Shaping a minibinder against a DUF427 domain-containing protein

The surface covered by the binder was a patchwork of loops and short stretches of strand, with aromatic rings, prolines and cysteines set among polar side chains. It belonged to our target, a DUF427 domain-containing protein from Actinomycetes.

Target sequence: MKTRGHDIEVTAASDQVVVRVKDSVVAISSRPLVLTETGCPPRYYLPPDDVKMDLLRSSTTTSHCPFKGDAVYWSVDTGDDLAEDVVWSYPEPFERVEQIAGRLAFWAEKPGVTLEVNGQGA

The starting minibinder, 67 residues long: GYISFNPPYNPDHRLSLNEEEIETVAEAIEALEAEPGVEVEYVDEDEEGNQFVSFRYKGRPAWYYIN

Folding the sequences together gives this model.
């Protein structure tokens, strides 16, 4: 059995993040929090004010991380399509990641979702 | 018990175990180790004393909660 080894860091950045679902821009932010954790790609947590919330549809999907807390999810409705569960947030995260509370992160690897950092695919 | 996955929630990467037959850490580890694509990492407790088995499924972190 391995010993515990789950590291999490949250870093404020000024990189510009643009998220698209299909060809619709869903978010543009120059103030992401970048969360890194062991064995995971970096995740960009954006303020909700920088997200087109009117495109988001609440989901009943939830998940739990022992280190971050309970995540809630949204789908993105682009009019013709519904990209299911491509957005998540921790409304009441644990103290070690309290900075990300209420910020939105995106499933950048899903087909139809693109996330660019300073114009480069992430 | 139940399995929780780190976001994003991907239904194509869900792992299903026979949860009714798994009541102990040892049973959970045995069941997880039998699954293709699973690498068991460690056992821990959260702040409320709930035990979980930390593992990776297809390279992504996940947790099997015993309770």
């Amino acid at each position: 059995m391995k010993t515990r080894g789950h590291d999490i860091e949250v870093t404020a950045a000024s990189d510009q993040v643009v998220v698209r679902v299909k060809d619709s821009v869903v978010a543009i932010s120059s103030r992401p929090l970048v969360l890194t954790e062991t064995g995971c790609p970096p995740r960009y947590y954006l303020p909700p004010d920088d997200v087109k919330m009117d495109l988001l549809r609440s989901s009943t999907t939830t998940s739990h991380c022992p280190f971050k807390g309970d995540a809630v999810y949204w789908s993105v409705d682009t009019g013709d399509d519904l990209a299911e569960d491509v957005v998540w947030s921790y409304p009441e995260p644990f103290e070690r990641v309290e900075q990300i509370a209420g910020r939105l992160a995106f499933w950048a690897e899903k087909p139809g979702v693109t996330l660019e950092v300073n114009g480069q695919g992430a | 018990g139940y399995i929780s996955f780190n976001p994003p929630y991907n239904p194509d990467h869900r792992l299903s175990l026979n949860e009714e037959e798994i009541e102990t850490v040892a049973e959970a580890i045995e069941a997880l180790e039998a699954e293709p694509g699973v690498e068991v990492e460690y056992v821990d407790e959260d702040e409320e004393g709930n035990q979980f088995v930390s593992f990776r499924y297809k390279g992504r972190p996940a947790w099997y909660y015993i309770n």

All structures and effects on binding were computed, and none was checked by experiment. Each mutant was compared with the baseline, the best design up to that point. I will label target residues as such; all others are the binder's.

At the outset, P7 and P8 of a binder loop lay against target aromatics, including W88. On the strands, F52, W63 and Y65 covered the target's H64 to F67.

We began with V40->L and E41->I, and the predicted effect was negative. Neither original residue, both on the second strand, had a steady target contact. The mutant could not be placed reliably, so the contacts offered no explanation.

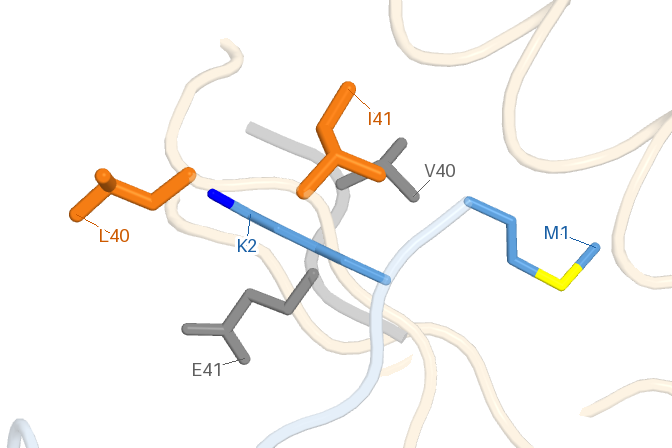
V40->L and E41->I near target M1 and K2, with old side chains gray, new ones orange and target residues blue. Throughout, dashed lines are the polar contacts of just the one model drawn; some don't hold up in repeat predictions, and the text doesn't count them.

Y42->F with E48->Y had a positive predicted effect. Without its hydroxyl, the second-strand ring at 42 kept target R4 and also reached target F67, while loop residue Y48 grazed target F94. Added aromatic contact probably helped, though neither mutation was tested alone. This became the baseline.

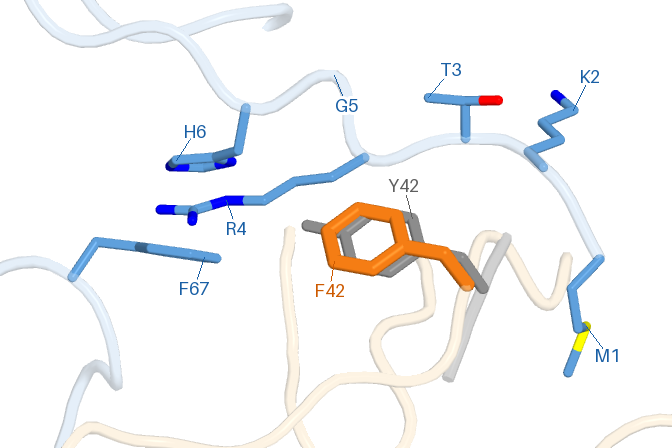
Y42->F with target R4, G5 and F67.

For the loop mutations F5->N, P7->F and P8->Q, the predicted effect was strongly negative. F7 lost the proline's contact with target W88. Although Q8 made new hydrogen bonds, N6 lost its own to target E37 and K68. Replacing two rigid prolines with larger residues may have distorted the loop.

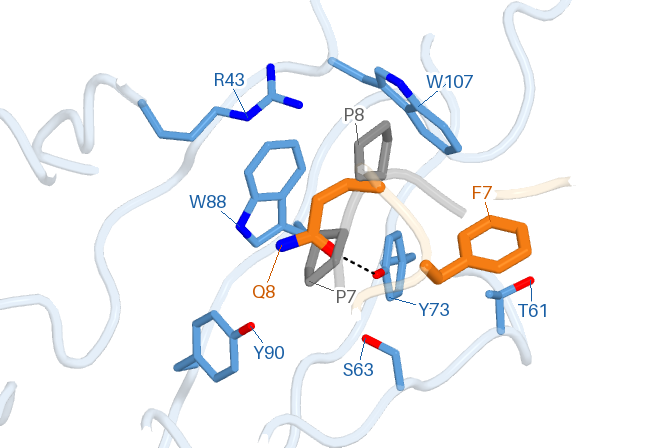
P7->F and P8->Q among target Y73, W88 and W107.

Next came N6->P, R56->F and Y65->F, with a positive predicted effect. All three gave up hydrogen bonds. In the loop, P6 settled against target C40; on the strands, F56 brushed target T38 and G39, and F65 met target H64 and P66. D46 now hydrogen-bonded to target H64, as Y65 had. Nonpolar contact apparently suited these sites, and all three mutations were carried forward.

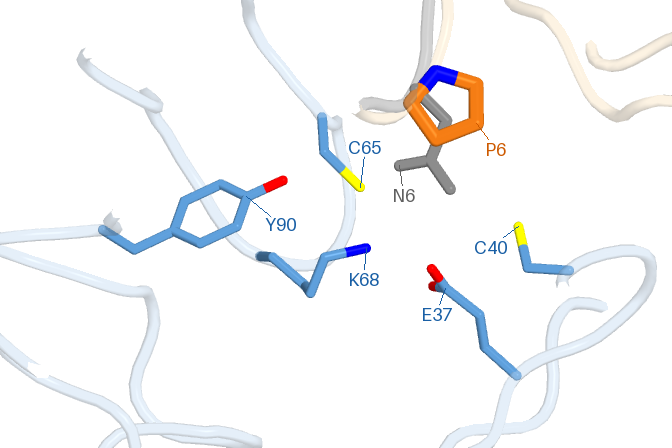
N6->P beside target E37, C40 and K68.

Combining P7->Y, Y9->N and F65->I gave a strongly negative prediction. Y7 left the proline's partners, target Y73, W88 and Y90, for target P41, R43 and W107. N9 traded packing for a hydrogen bond to target D85. Since I65 kept the same neighbors, the loop was the likelier cause.

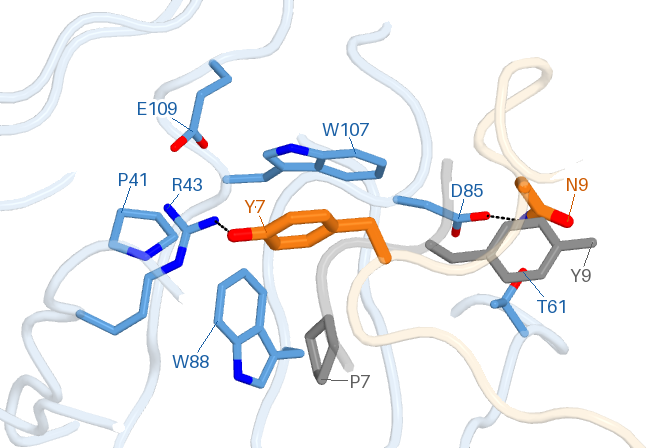
P7->Y and Y9->N with target P41, R43, D85 and W107.

P6->M, P8->W and W63->L also had a large negative predicted effect. No reliable complex emerged. The original residues had touched target C40, the target's W88 and W107, and target C65 to F67, respectively, so several supports may have been disturbed at once.

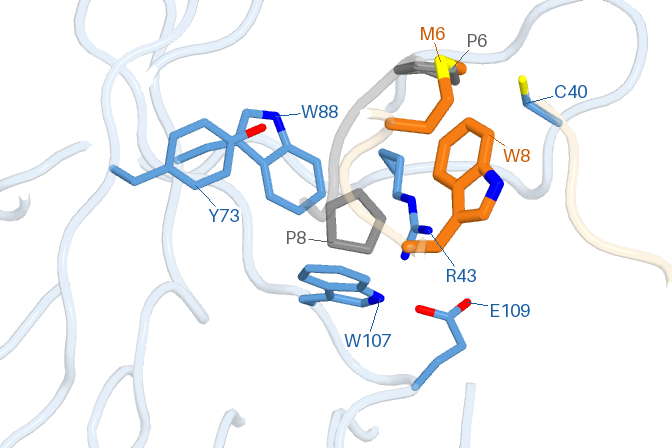
P6->M and P8->W near target C40, W88 and W107.

With E41->D, F52->M and F56->D, the prediction was strongly negative. Both aspartates formed salt bridges with target R4, and M52 still touched target P66 and F67, but D46 lost its hydrogen bond to target H64. Perhaps charge pairs, which compete with water, could not repay the loss of two rings from the third strand.

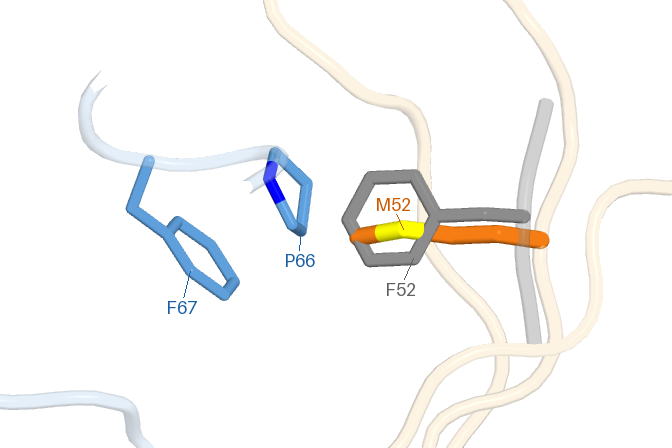
F52->M against target P66 and F67.

The mutant carrying Y2->I, P6->A and Y48->T came out negative in the prediction. A6 only grazed target C40, T48 lost the tyrosine's contacts with target H64 and F94, and I2 lost a faint touch on target H64. The smaller side chains seemed to leave the surface less well covered.

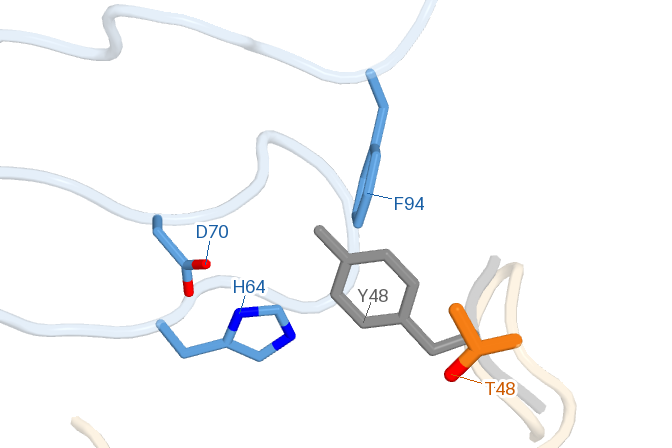
Y48->T with target H64, D70 and F94.

P8->G with P11->E had an essentially neutral predicted effect. Glycine exchanged the proline's packing against target W88 and W107 for a backbone hydrogen bond to the latter, and P7's backbone bonded to target R43. These bonds may have offset the lost packing, including Y9's. Position 11 stayed off the target, and the baseline stood.

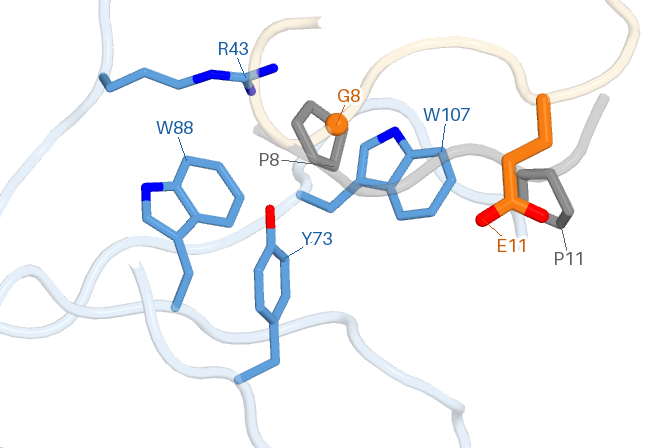
P8->G and P11->E with target R43, W88 and W107.

Y9->V, N10->D and P11->E likewise left the prediction about unchanged. V9 retained the tyrosine's partners, target T61 and Y73, and D10 stayed against target W107, suggesting that position 9 did not need a ring. These mutations were not kept.

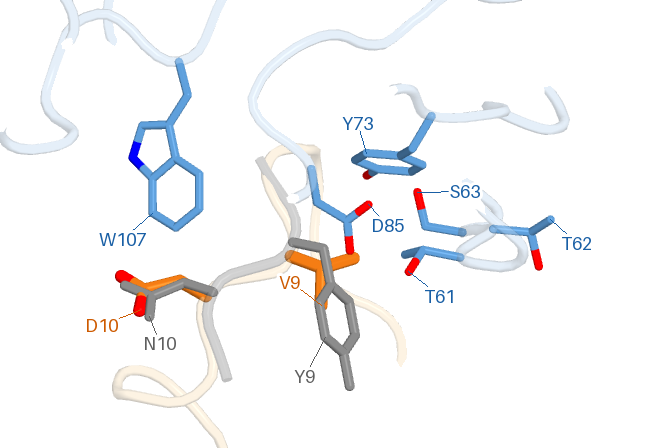
Y9->V and N10->D near target T61, Y73 and W107.

On the strands, F42->S, D46->W and P61->V had a negative predicted effect. S42 lost target F67 and only skimmed the target's first few residues, while V61 lost target C40. W46 found target H6, F67 and R96 but gave up the aspartate's hydrogen bond to target H64. The new ring apparently could not make up for these losses.

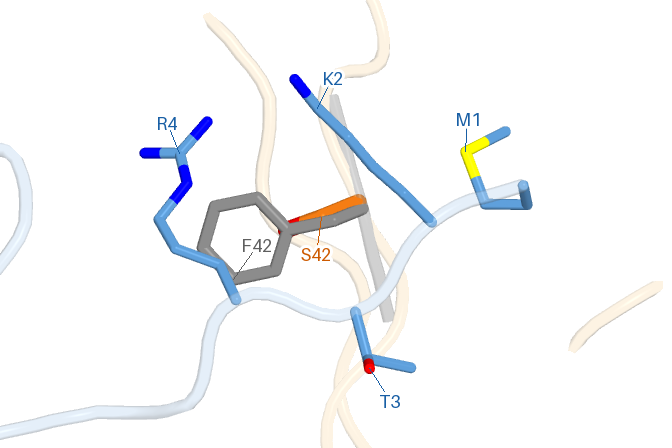
F42->S near target M1 to R4, with the old binder laid onto the new pose.

The prediction for F5->H, F52->Q and F56->L was sharply negative, and the model found no dependable placement. F5 and F56 had touched the target only lightly, whereas F52 had rested on target P66 and F67. A polar amide on that nonpolar patch was therefore a plausible, though unproven, cause.

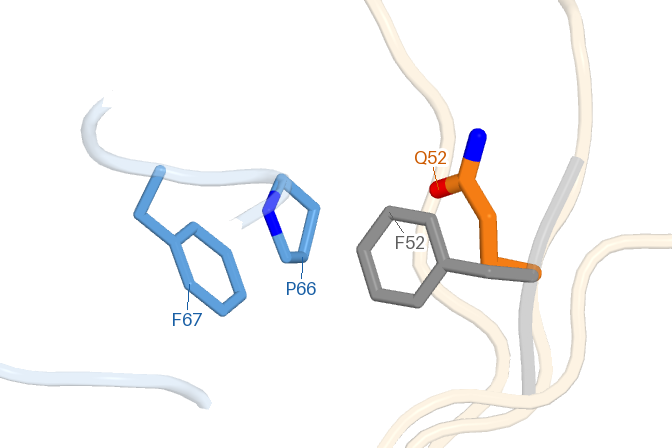
F52->Q beside target P66 and F67, with the mutant laid onto the earlier design's pose.

For Y9->T with N10->P, the predicted effect was strongly negative. T9 lost target T61 and barely reached target Y73, while P10 let go of target W107. Another proline may have left this proline-rich loop too stiff to find compensating contacts.

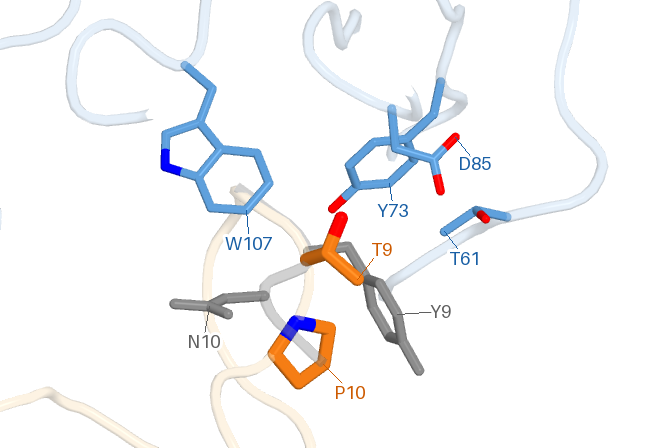
Y9->T and N10->P with target T61, Y73 and W107.

Then P8->G, Y9->T and N10->P were tried together, and the predicted effect was positive. G8 made its backbone hydrogen bond to target W107, which T9 and P10 only brushed. Farther away, E41 packed against target T3 and bonded to the backbone of target R4, and E47 bonded to that of target E95. Only the glycine distinguished this mutant from the previous one, yet alongside P11->E it had brought no gain. Its benefit thus depended on its neighbors, perhaps because a flexible residue at 8 let the loop accommodate a proline at 10. All three mutations entered the baseline.

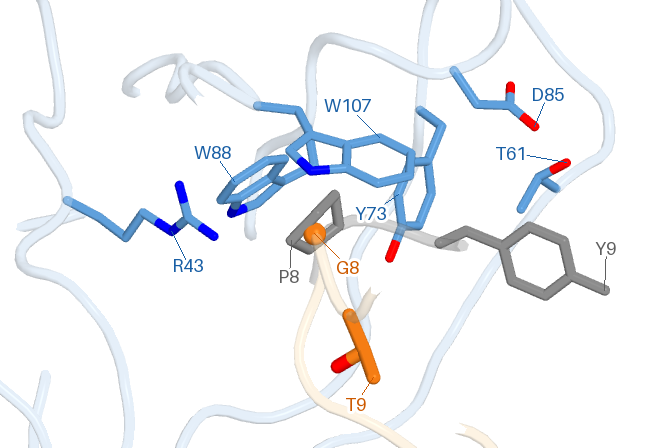
P8->G and Y9->T among target Y73, W88 and W107.

F5->V, E41->K and F52->A produced a large negative predicted effect. A52 no longer reached target P66 and F67. K41 lost the glutamate's hydrogen bonds to the backbone of target R4 and G5, and its positive charge may have been unwelcome near that arginine. V5 grazed target S63 as before, which pointed toward the two strand mutations.

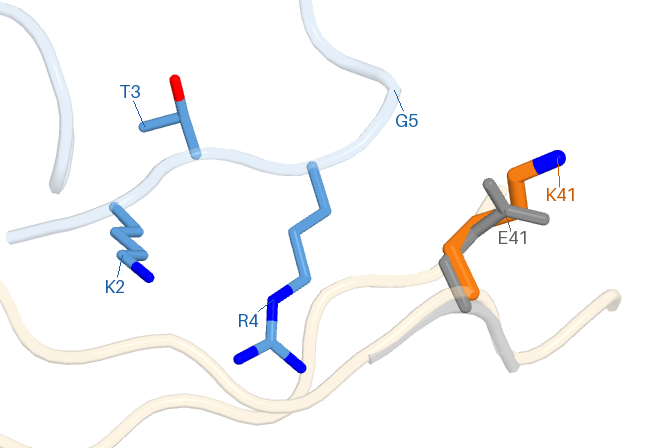
E41->K near target T3, R4 and G5.

With G8->Q, E41->S and G59->I, the predicted effect was again strongly negative. Q8 lay against target P41 and lost the backbone bond to target W107. The shorter S41 kept a bond to the backbone of target R4 but lost target T3 and G5, while loop position 59 still only brushed target G39. Lost hydrogen bonds and a less flexible loop may both have contributed.

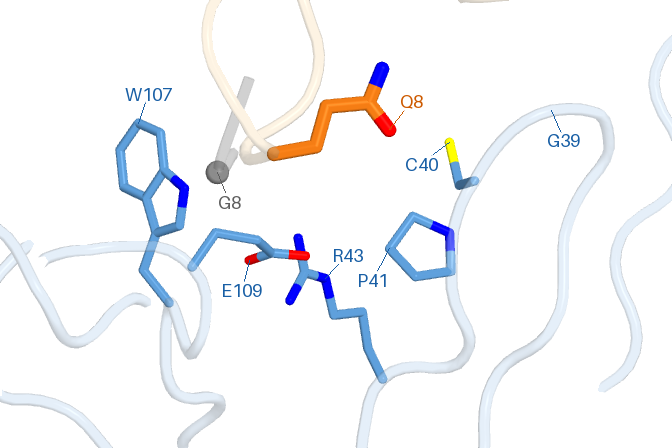
G8->Q with target P41, R43 and W107.

P7->L, D46->L and E47->I gave a heavily negative prediction, with no trustworthy complex to inspect. In the baseline, P7 had rested on target Y73 and W88, D46 had bonded to target H64, and E47 to the backbone of target E95. Leucine and isoleucine side chains cannot form such bonds, which may explain part of the loss.

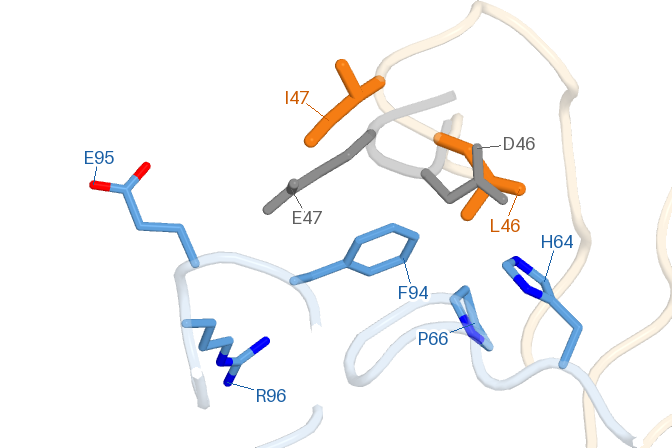
D46->L and E47->I near target H64, F94 and E95, with the mutant laid onto the earlier design's pose.

For F5->Y, T9->I and E21->L, all in loops, the predicted effect was negative. Y5 and I9 kept the same faint contacts with target S63 and W107, respectively, and position 21 stayed off the target. Elsewhere, E41 and E47 lost their bonds to the backbone of target R4 and E95. That may have mattered, but the local contacts did not explain it.

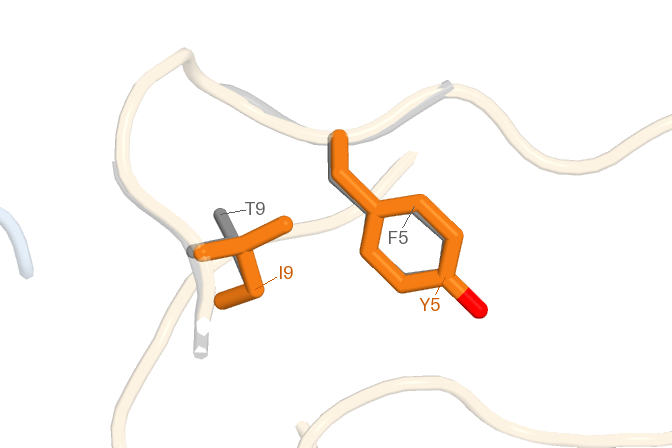
F5->Y and T9->I, with no target residue close enough to be drawn.

The best design overall thus carried N6->P, P8->G, Y9->T, N10->P, Y42->F, E48->Y, R56->F and Y65->F. Relative to the start, their combined predicted effect was strongly positive, and the interface was modeled with confidence.

Final sequence: GYISFPPGTPPDHRLSLNEEEIETVAEAIEALEAEPGVEVEFVDEDEYGNQFVSFFYKGRPAWYFIN

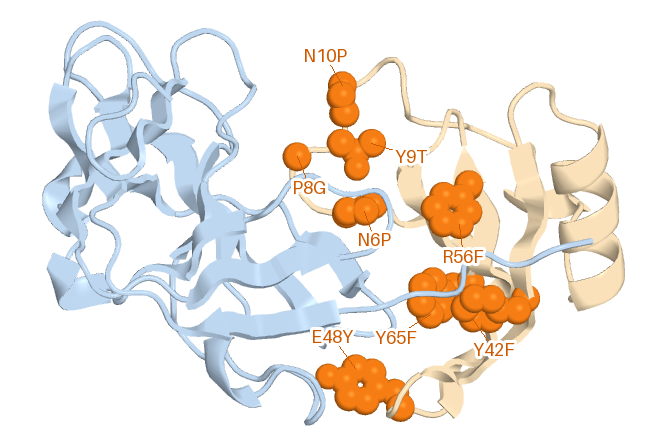
The whole final complex, with the target pale blue, the binder pale orange and side chains that differ from the start as orange spheres.

So what did this target want from a binder? The predictions favored aromatic cover over target H64 to F67, supplied by F42, Y48, F52, W63 and F65, with P6 and P61 against target C40 and F56 beside target R4 and T38. Around that core, they favored acidic side chains able to hydrogen-bond at 41, 46 and 47. In the loop, they favored proline at 7 against target Y73 and W88, and glycine at 8 when T9 and P10 followed.

The predictions argued against replacing P7 or F52, putting a large side chain at 8, shrinking the rings at 42 and 48, or trading aromatic contact for salt bridges. Those changes always came with other mutations, so each warning remained an inference, and the loop in particular was best judged as a unit.